# Mutating a minibinder against an antibiotic biosynthesis monooxygenase

The target is the antibiotic biosynthesis monooxygenase from Acidobacteriaceae.

Target sequence: MPDNKVILLVEATVKPEHRHLIVAVANESLPLTAAEPGVEVFYQTVRQEDPNRLVFFEVFRSEAAHDFHMQQEYTRKVFKALEGRLDAPPAVTRLTEL

Starting binder sequence: GIENLSEEQKNALAVDVMKALADAGMPDITFEEAKNFLEKLIKLKIMGMFEKYVNSIPDEKLKENLKEIINGQ

Structure prediction before any mutation:
């Protein structure tokens, strides 16, 4: 099967005064995200040298699995928490497995 | 209850899950993947988190089907 996985590196620099709220909302959604059909990897991390720099590594089996994730209310809640709380636009990089 | 289902009962529910996911746009989900998803939904139900999870799904038919599968037990 050709690899149609969706592999994402998602980076966001959060305003320091909002970091705790954003992390709490993301952690609340994590067990729900982990239960989704087609979520293969979902790591929520921060840079060790910059606690305001969130780095998520995400793998979905397909575009349909990624679309399912993006439509969930708990996912939308995470994006709502980001509104007005970032120091720069988020970066979403699609990756290809070697 | 849901915590006491036999493997045969879970296999039958996994087929129902496969059909619900296919109707919702994931027709290539395998039986093993559907059964894994069912096991996760059962765990969410036992943890009291299933309703929060399923009510977040905007596809009304999928939402209804998953509720029937999980809450009908």

Every structure and binding outcome described here comes from prediction, and none from measurement.

## Round 1: F37L and Y53K

Bearing F37L in helix 2 and Y53K in helix 3, the binder is predicted to bind less strongly than the starting design. Two aromatic rings are removed together, but neither design has a reliable placement on the target, so no contact explains the decline.

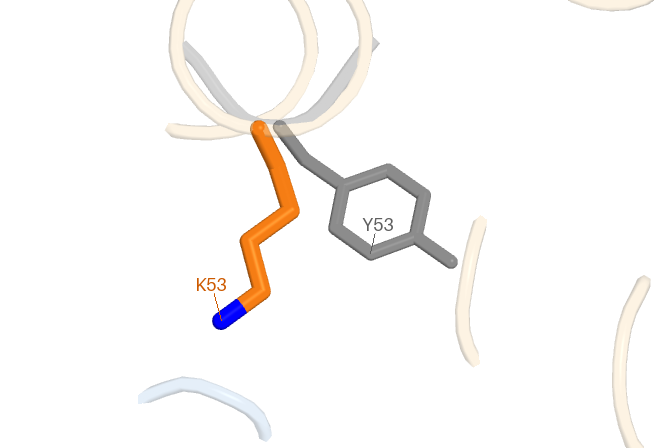
Y53K, with the old side chain gray and the new one orange; target residues, otherwise blue, are too distant to appear. Only one of the repeated predictions is pictured each time, with dashes for its possible hydrogen bonds; the text goes by what most predictions agree on, which may be fewer bonds.

## Round 2: F37L and I57A

Carrying F37L with the loop mutation I57A, the modelled complex appears less stable than that of the starting design, still the current lead. Both mutations shrink hydrophobic side chains, and the binder's position remains uncertain.

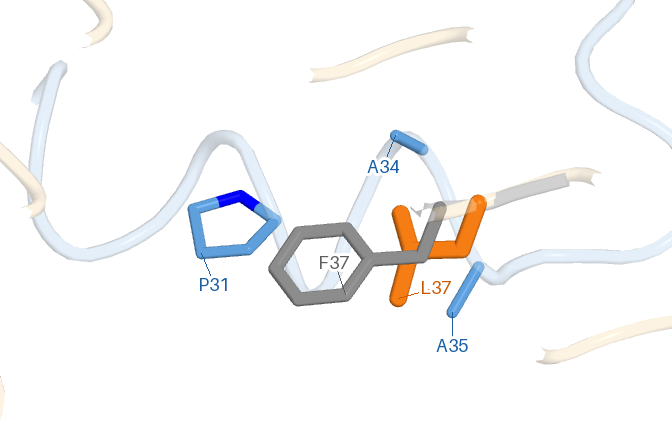
F37L in superposed binders, beside target residues P31, A34 and A35.

## Round 3: D28M and E33N

Per the model, binding moves downward after D28M in a loop and E33N in helix 2. Removing these two negative charges yields no dependable binding mode from which to read a cause.

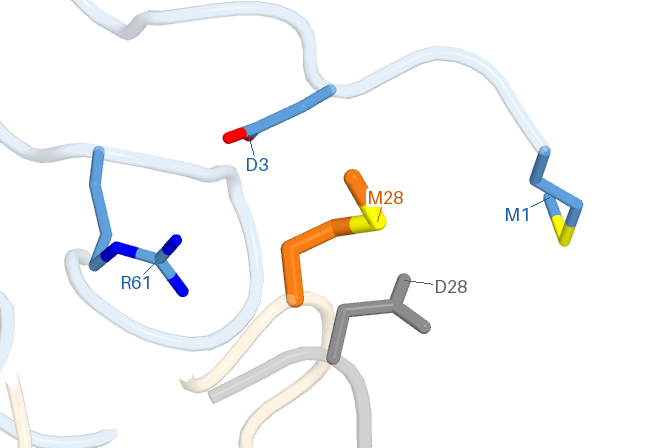
D28M with target residues M1, D3 and R61.

## Round 4: K40L

K40L, in helix 2, is predicted to be unfavorable for binding. Leucine offers neither lysine's charge nor its hydrogen-bonding amine, although without a settled interface it is unclear whether either matters here.

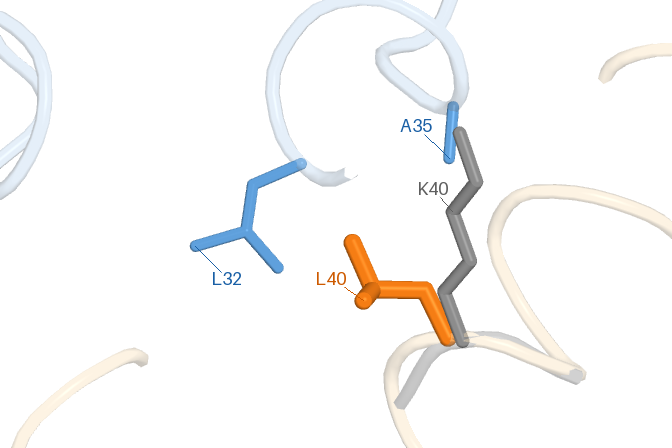
K40L in superposed binders, near target residues L32 and A35.

## Round 5: D28A and F37I

Bearing D28A in a loop and F37I in helix 2, the binder is expected to bind less strongly. Its placement is again too uncertain to interpret, and the starting design remains the current lead.

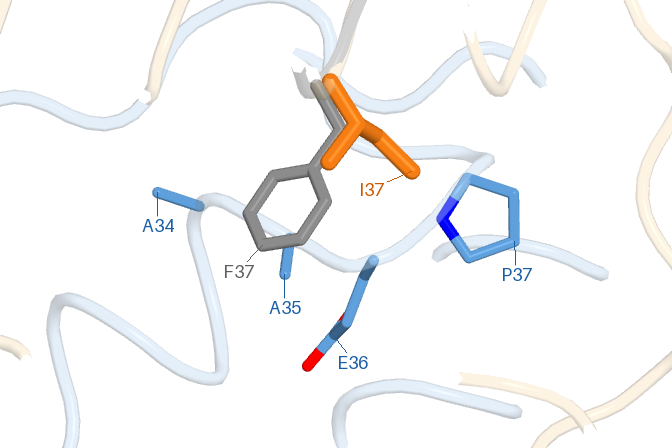
F37I in superposed binders, alongside target residues A34 to P37.

## Round 6: Y53F

Carrying Y53F in helix 3, the modelled complex appears far more stable than the current lead. The binder now takes a well-defined position, with F53 resting against the target's L32, A35 and E36, where a helix runs into a loop.

The only difference is the loss of tyrosine's hydroxyl. Burying a hydroxyl without a hydrogen-bond partner is costly, so this largely nonpolar surface plausibly suits the bare ring better. Y53F is carried forward.

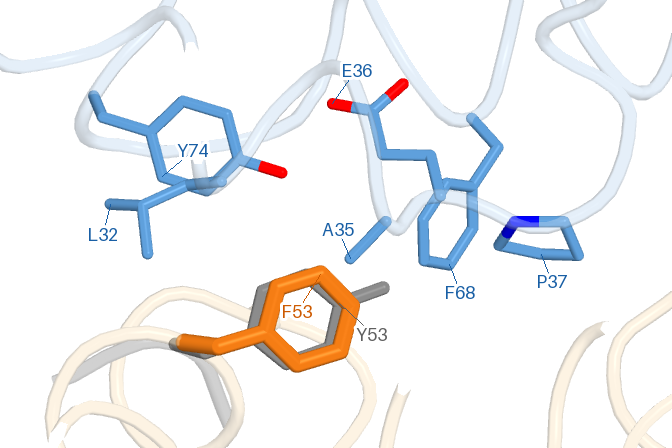
Y53F among target residues L32, A35, E36, P37, F68 and Y74.

## Round 7: K52E and K63R

Computed binding moves upward after K52E in helix 3 and K63R in helix 4. Binder K52 forms a salt bridge with target E28 and touches target L32, whereas E52 keeps only the L32 contact. Position 63 has no persistent contact with the target as either lysine or arginine.

Losing a salt bridge does not explain a gain, and neither mutation can be credited alone. Both enter the current lead.

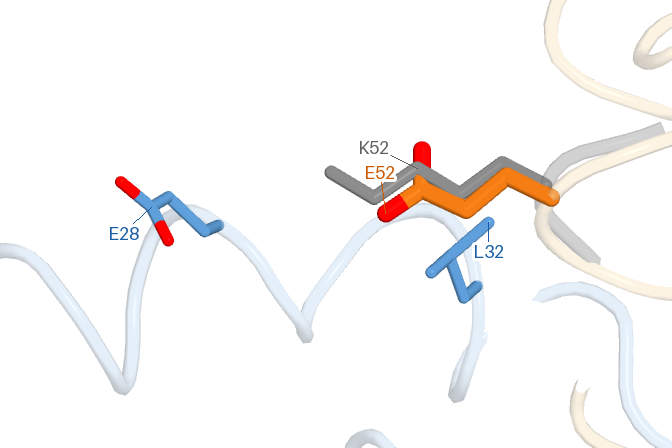
K52E beside target residues E28 and L32.

## Round 8: L21K

L21K, in helix 1, is predicted to be strongly unfavorable for binding. Binder L21 lies against target P37, and with lysine in its place the binder has no reliable position. A charged group is probably poorly tolerated against the nonpolar proline ring, though it could also disturb the binder's own packing. L21 stays.

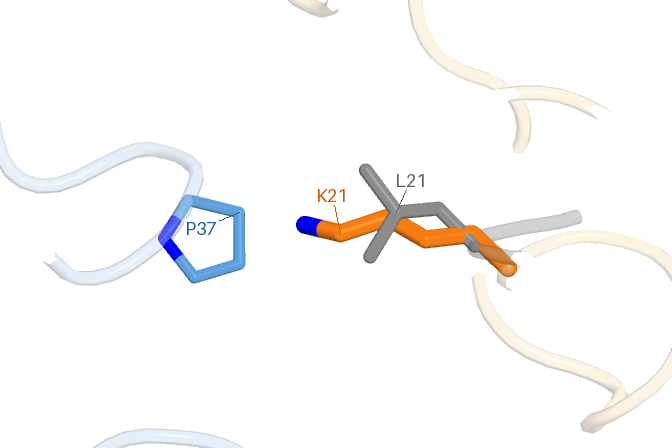
L21K in superposed binders, next to target P37.

## Round 9: K40R

Bearing K40R in helix 2, the binder is predicted to bind with about the same strength. K40 donates a hydrogen bond to the backbone of target A34 and leans on A35. Arginine's broader guanidinium group bonds to the target backbone at A34, A35 and E36, and the packing persists.

Elsewhere, binder D28 loses its salt bridge to target R61, which may offset the added bonds. The current lead is unchanged.

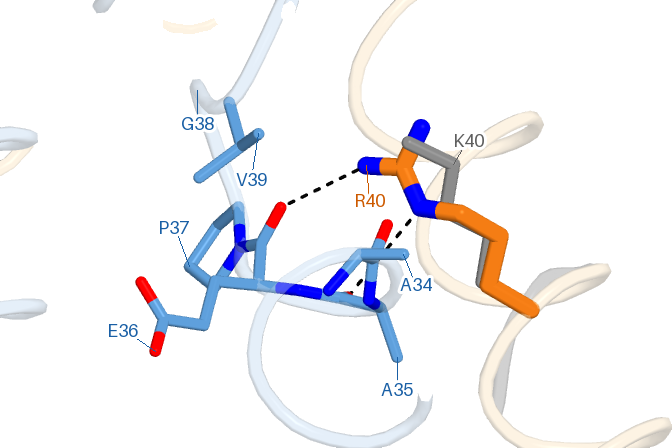
K40R along target residues A34 to V39.

## Round 10: N36T and K40R

Carrying N36T and K40R, both in helix 2, the modelled complex appears more stable than the current lead. Where lysine bonds only to the backbone of target A34, R40 reaches those of A34, E36 and V39, while still touching A35. Carbonyls exposed at the end of a helix are natural partners for arginine.

The bridge from binder D28 to target R61 is again lost, and position 36 makes no lasting target contact before or after. Comparison with round 9 suggests that N36T helps when arginine is present, perhaps indirectly by adjusting how helix 2 sits. Both mutations are kept.

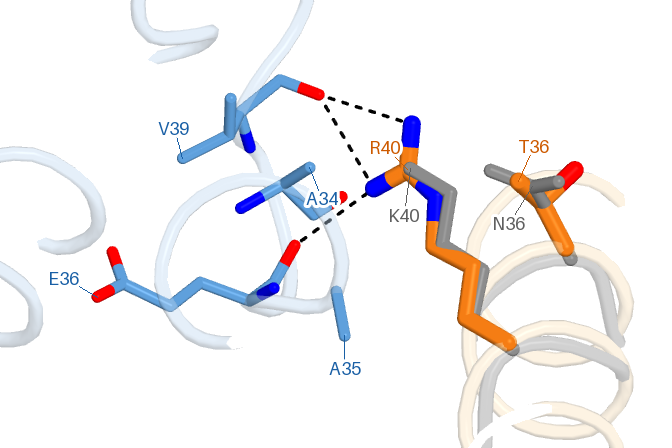
K40R and N36T with target residues A34, A35, E36 and V39.

## Round 11: M49W

Per the model, binding falls after M49W in helix 3. Methionine covers both P31 and L32 on the target helix, while tryptophan meets only P31. The rigid indole seems to follow this surface less well than a flexible chain does, so M49 stays.

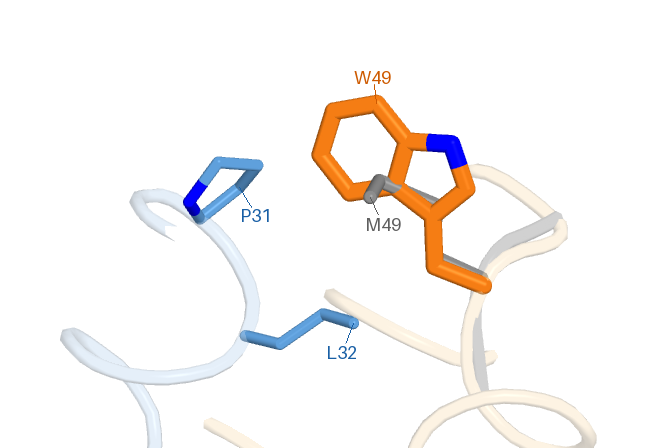
M49W beside target residues P31 and L32.

## Round 12: E33D and L44V

Together, E33D and L44V in helix 2 are predicted to be unfavorable for binding. D33 preserves glutamate's salt bridge with target R61 and no longer lies close to the like-charged target E40. However, V44 only grazes target A35, against which leucine sits snugly, and binder F53 loses contact with target Y74.

Looser hydrophobic packing is a reasonable explanation, but the two effects are not separated. Neither mutation is kept.

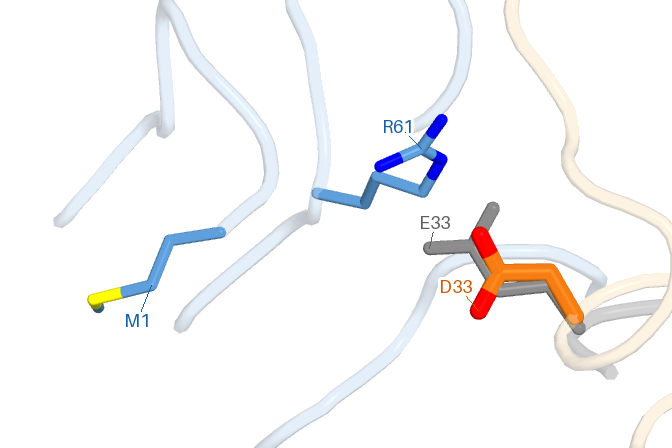
E33D with target residues M1 and R61.

## Round 13: E33D and M49Y

Bearing E33D in helix 2 and M49Y in helix 3, the binder is expected to bind far less strongly. D33 again pairs with target R61, and Y49 touches target P31 and L32 just as methionine does, so the contacts leave the large drop unexplained.

A poor aromatic fit at position 49 would agree with round 11, and a cost from shortening E33 would agree with round 12. The current lead stands.

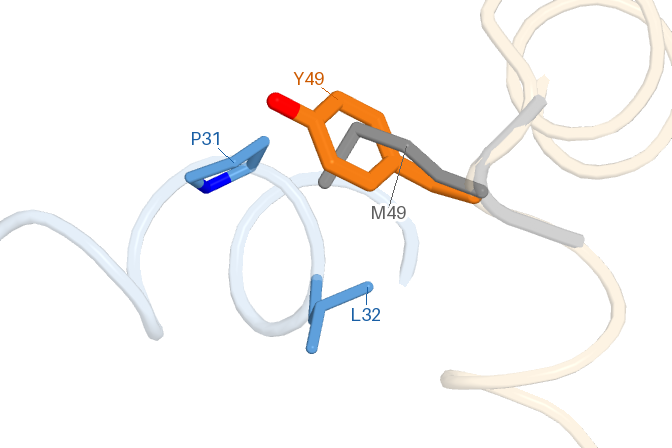
M49Y beside target residues P31 and L32.

## Round 14: L21N and F53I

Carrying L21N in helix 1 and F53I in helix 3, the modelled complex appears far less stable. In the current lead, L21 meets target P37, and F53 by now contacts target F68 and Y74 as well as L32, A35 and E36. The variant cannot be placed with confidence.

One mutation makes a hydrophobic contact polar, and the other replaces a broad ring with a smaller branched chain. Either could be responsible, and both are discarded.

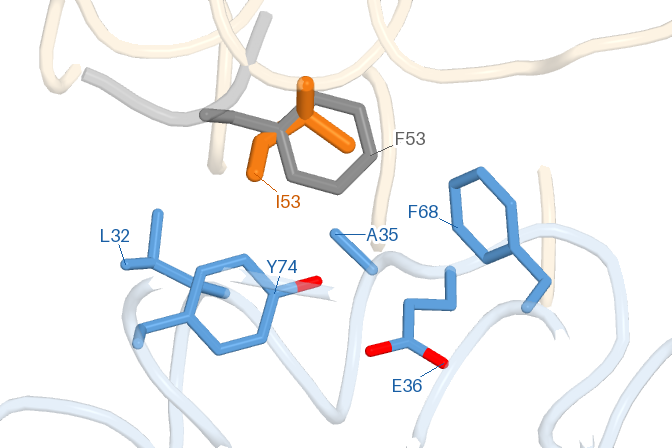
F53I among target residues L32, A35, E36, F68 and Y74.

## Round 15: F53Y

Computed binding moves sharply downward after F53Y, which restores the starting residue in helix 3. Tyrosine keeps the contacts with target L32, F68 and Y74 but gives up A35 and E36, and binder M26 parts from target A65.

This mirrors round 6 in a different background, strengthening the inference that the site accommodates a hydroxyl poorly. F53 is retained.

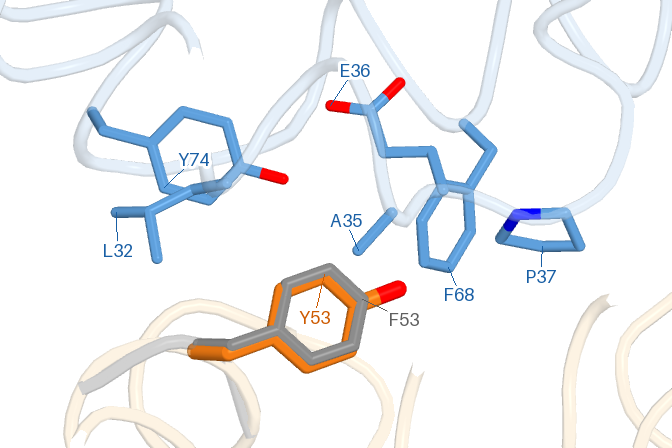
F53Y among target residues L32, A35, E36, P37, F68 and Y74.

## Round 16: S56T

S56T, at the end of helix 3, is predicted to be strongly unfavorable for binding. Serine touches target Y74, whereas threonine also touches E73 and hydrogen-bonds to Q72.

These added contacts do not account for the loss. Threonine's branched side chain may strain the helix end or crowd the interface, but this is conjecture. S56 stays.

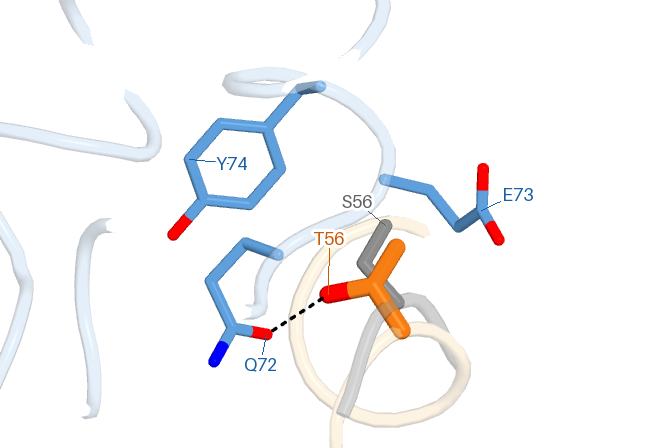
S56T with target residues Q72, E73 and Y74.

## Round 17: F37W and R40V

Bearing F37W and R40V in helix 2, the binder is predicted to bind far less strongly. In the current lead, F37 lies across target A35, E36 and P37, while R40 bonds to the adjoining target backbone. The variant has no well-defined binding mode.

Valine's side chain cannot donate hydrogen bonds, and tryptophan may be too large for the space, but their shares in the loss are unknown. Neither is adopted.

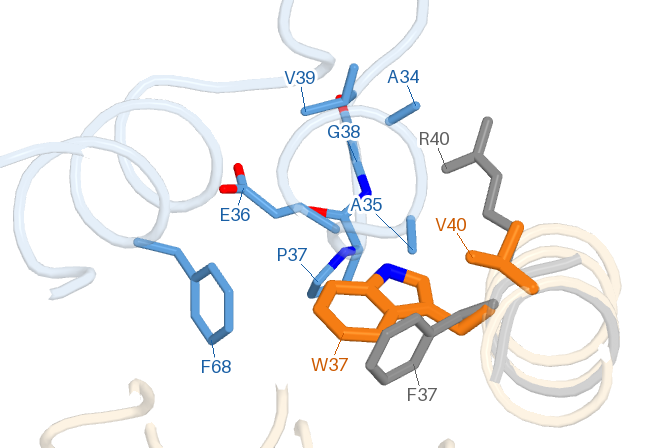
R40V and F37W in superposed binders, with target residues A34 to V39 and F68.

## Round 18: R40A and S56A

Carrying R40A in helix 2 and S56A in helix 3, the modelled complex appears less stable than the current lead. A40 still touches target A35 but lacks arginine's bonds to A34, E36 and V39. A56 keeps the contact with target Y74 and adds both packing and a backbone-to-backbone hydrogen bond with E73.

The missing arginine bonds plausibly outweigh these additions, although S56A may carry its own cost. The pair is set aside.

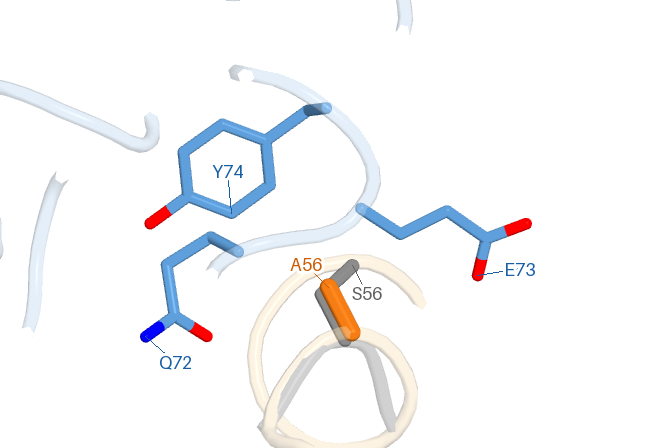
S56A with target residues Q72, E73 and Y74.

## Round 19: M26Q

Per the model, binding declines after the loop mutation M26Q. Methionine nestles among target P37, A64, A65 and F68, whereas glutamine only brushes these residues and R61. Although similar in length, glutamine ends in a polar amide that probably suits this nonpolar patch less well. Binder E33 also ceases to lie near target E40, but any relief of repulsion is apparently insufficient, and M26 stays.

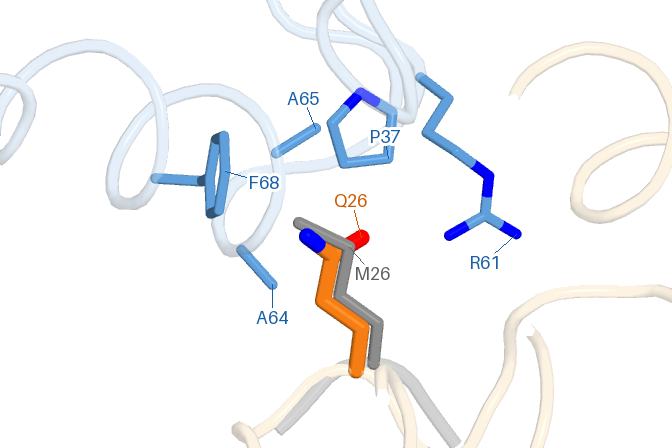
M26Q among target residues P37, R61, A64, A65 and F68.

## The design with N36T, K40R, K52E, Y53F and K63R

The best design overall is the lead established in round 10. It has a confidently modelled interface and is predicted to bind far more strongly than the starting design.

Final binder sequence: GIENLSEEQKNALAVDVMKALADAGMPDITFEEAKTFLERLIKLKIMGMFEEFVNSIPDEKLRENLKEIINGQ

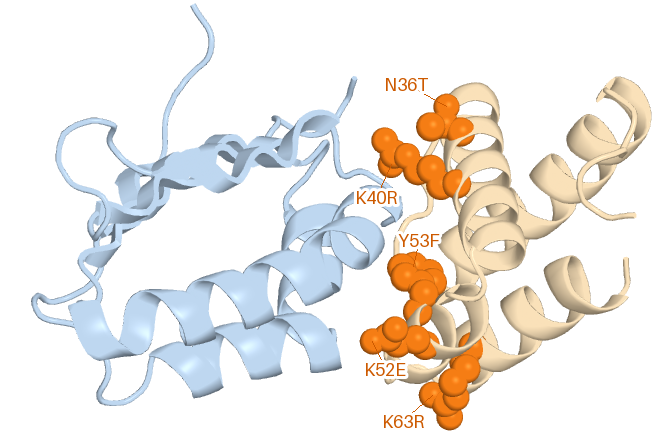
The whole final complex, with the target pale blue, the binder pale orange and the side chains that differ from the start as orange spheres.

## What this target wants from a binder

The predictions favor close nonpolar packing over the target's P31 to P37 stretch and the nearby A64, A65, F68 and Y74. The clearest preference is phenylalanine at binder position 53, where even an added hydroxyl is very costly. Around it, single mutations favor leucine over lysine at 21, methionine over glutamine at 26, and methionine over tryptophan at 49. Binder F37 and L44 extend this surface, although their replacements are tested only in pairs.

Among the polar contacts, the favored design uses arginine at 40 to bond to the target backbone, with a predicted gain only alongside threonine at 36. It also pairs binder E33 with target R61 and keeps a small serine at 56 beside target Y74. Binder E52 and R63 are favored jointly, for reasons the contacts do not reveal.

The predictions argue against placing charged or polar groups in the hydrophobic contacts, aromatic bulk at 49, or threonine at 56. They also caution against judging a mutation by its contacts alone, since predicted binding can fall as a hydrogen bond appears and rise as a salt bridge is lost.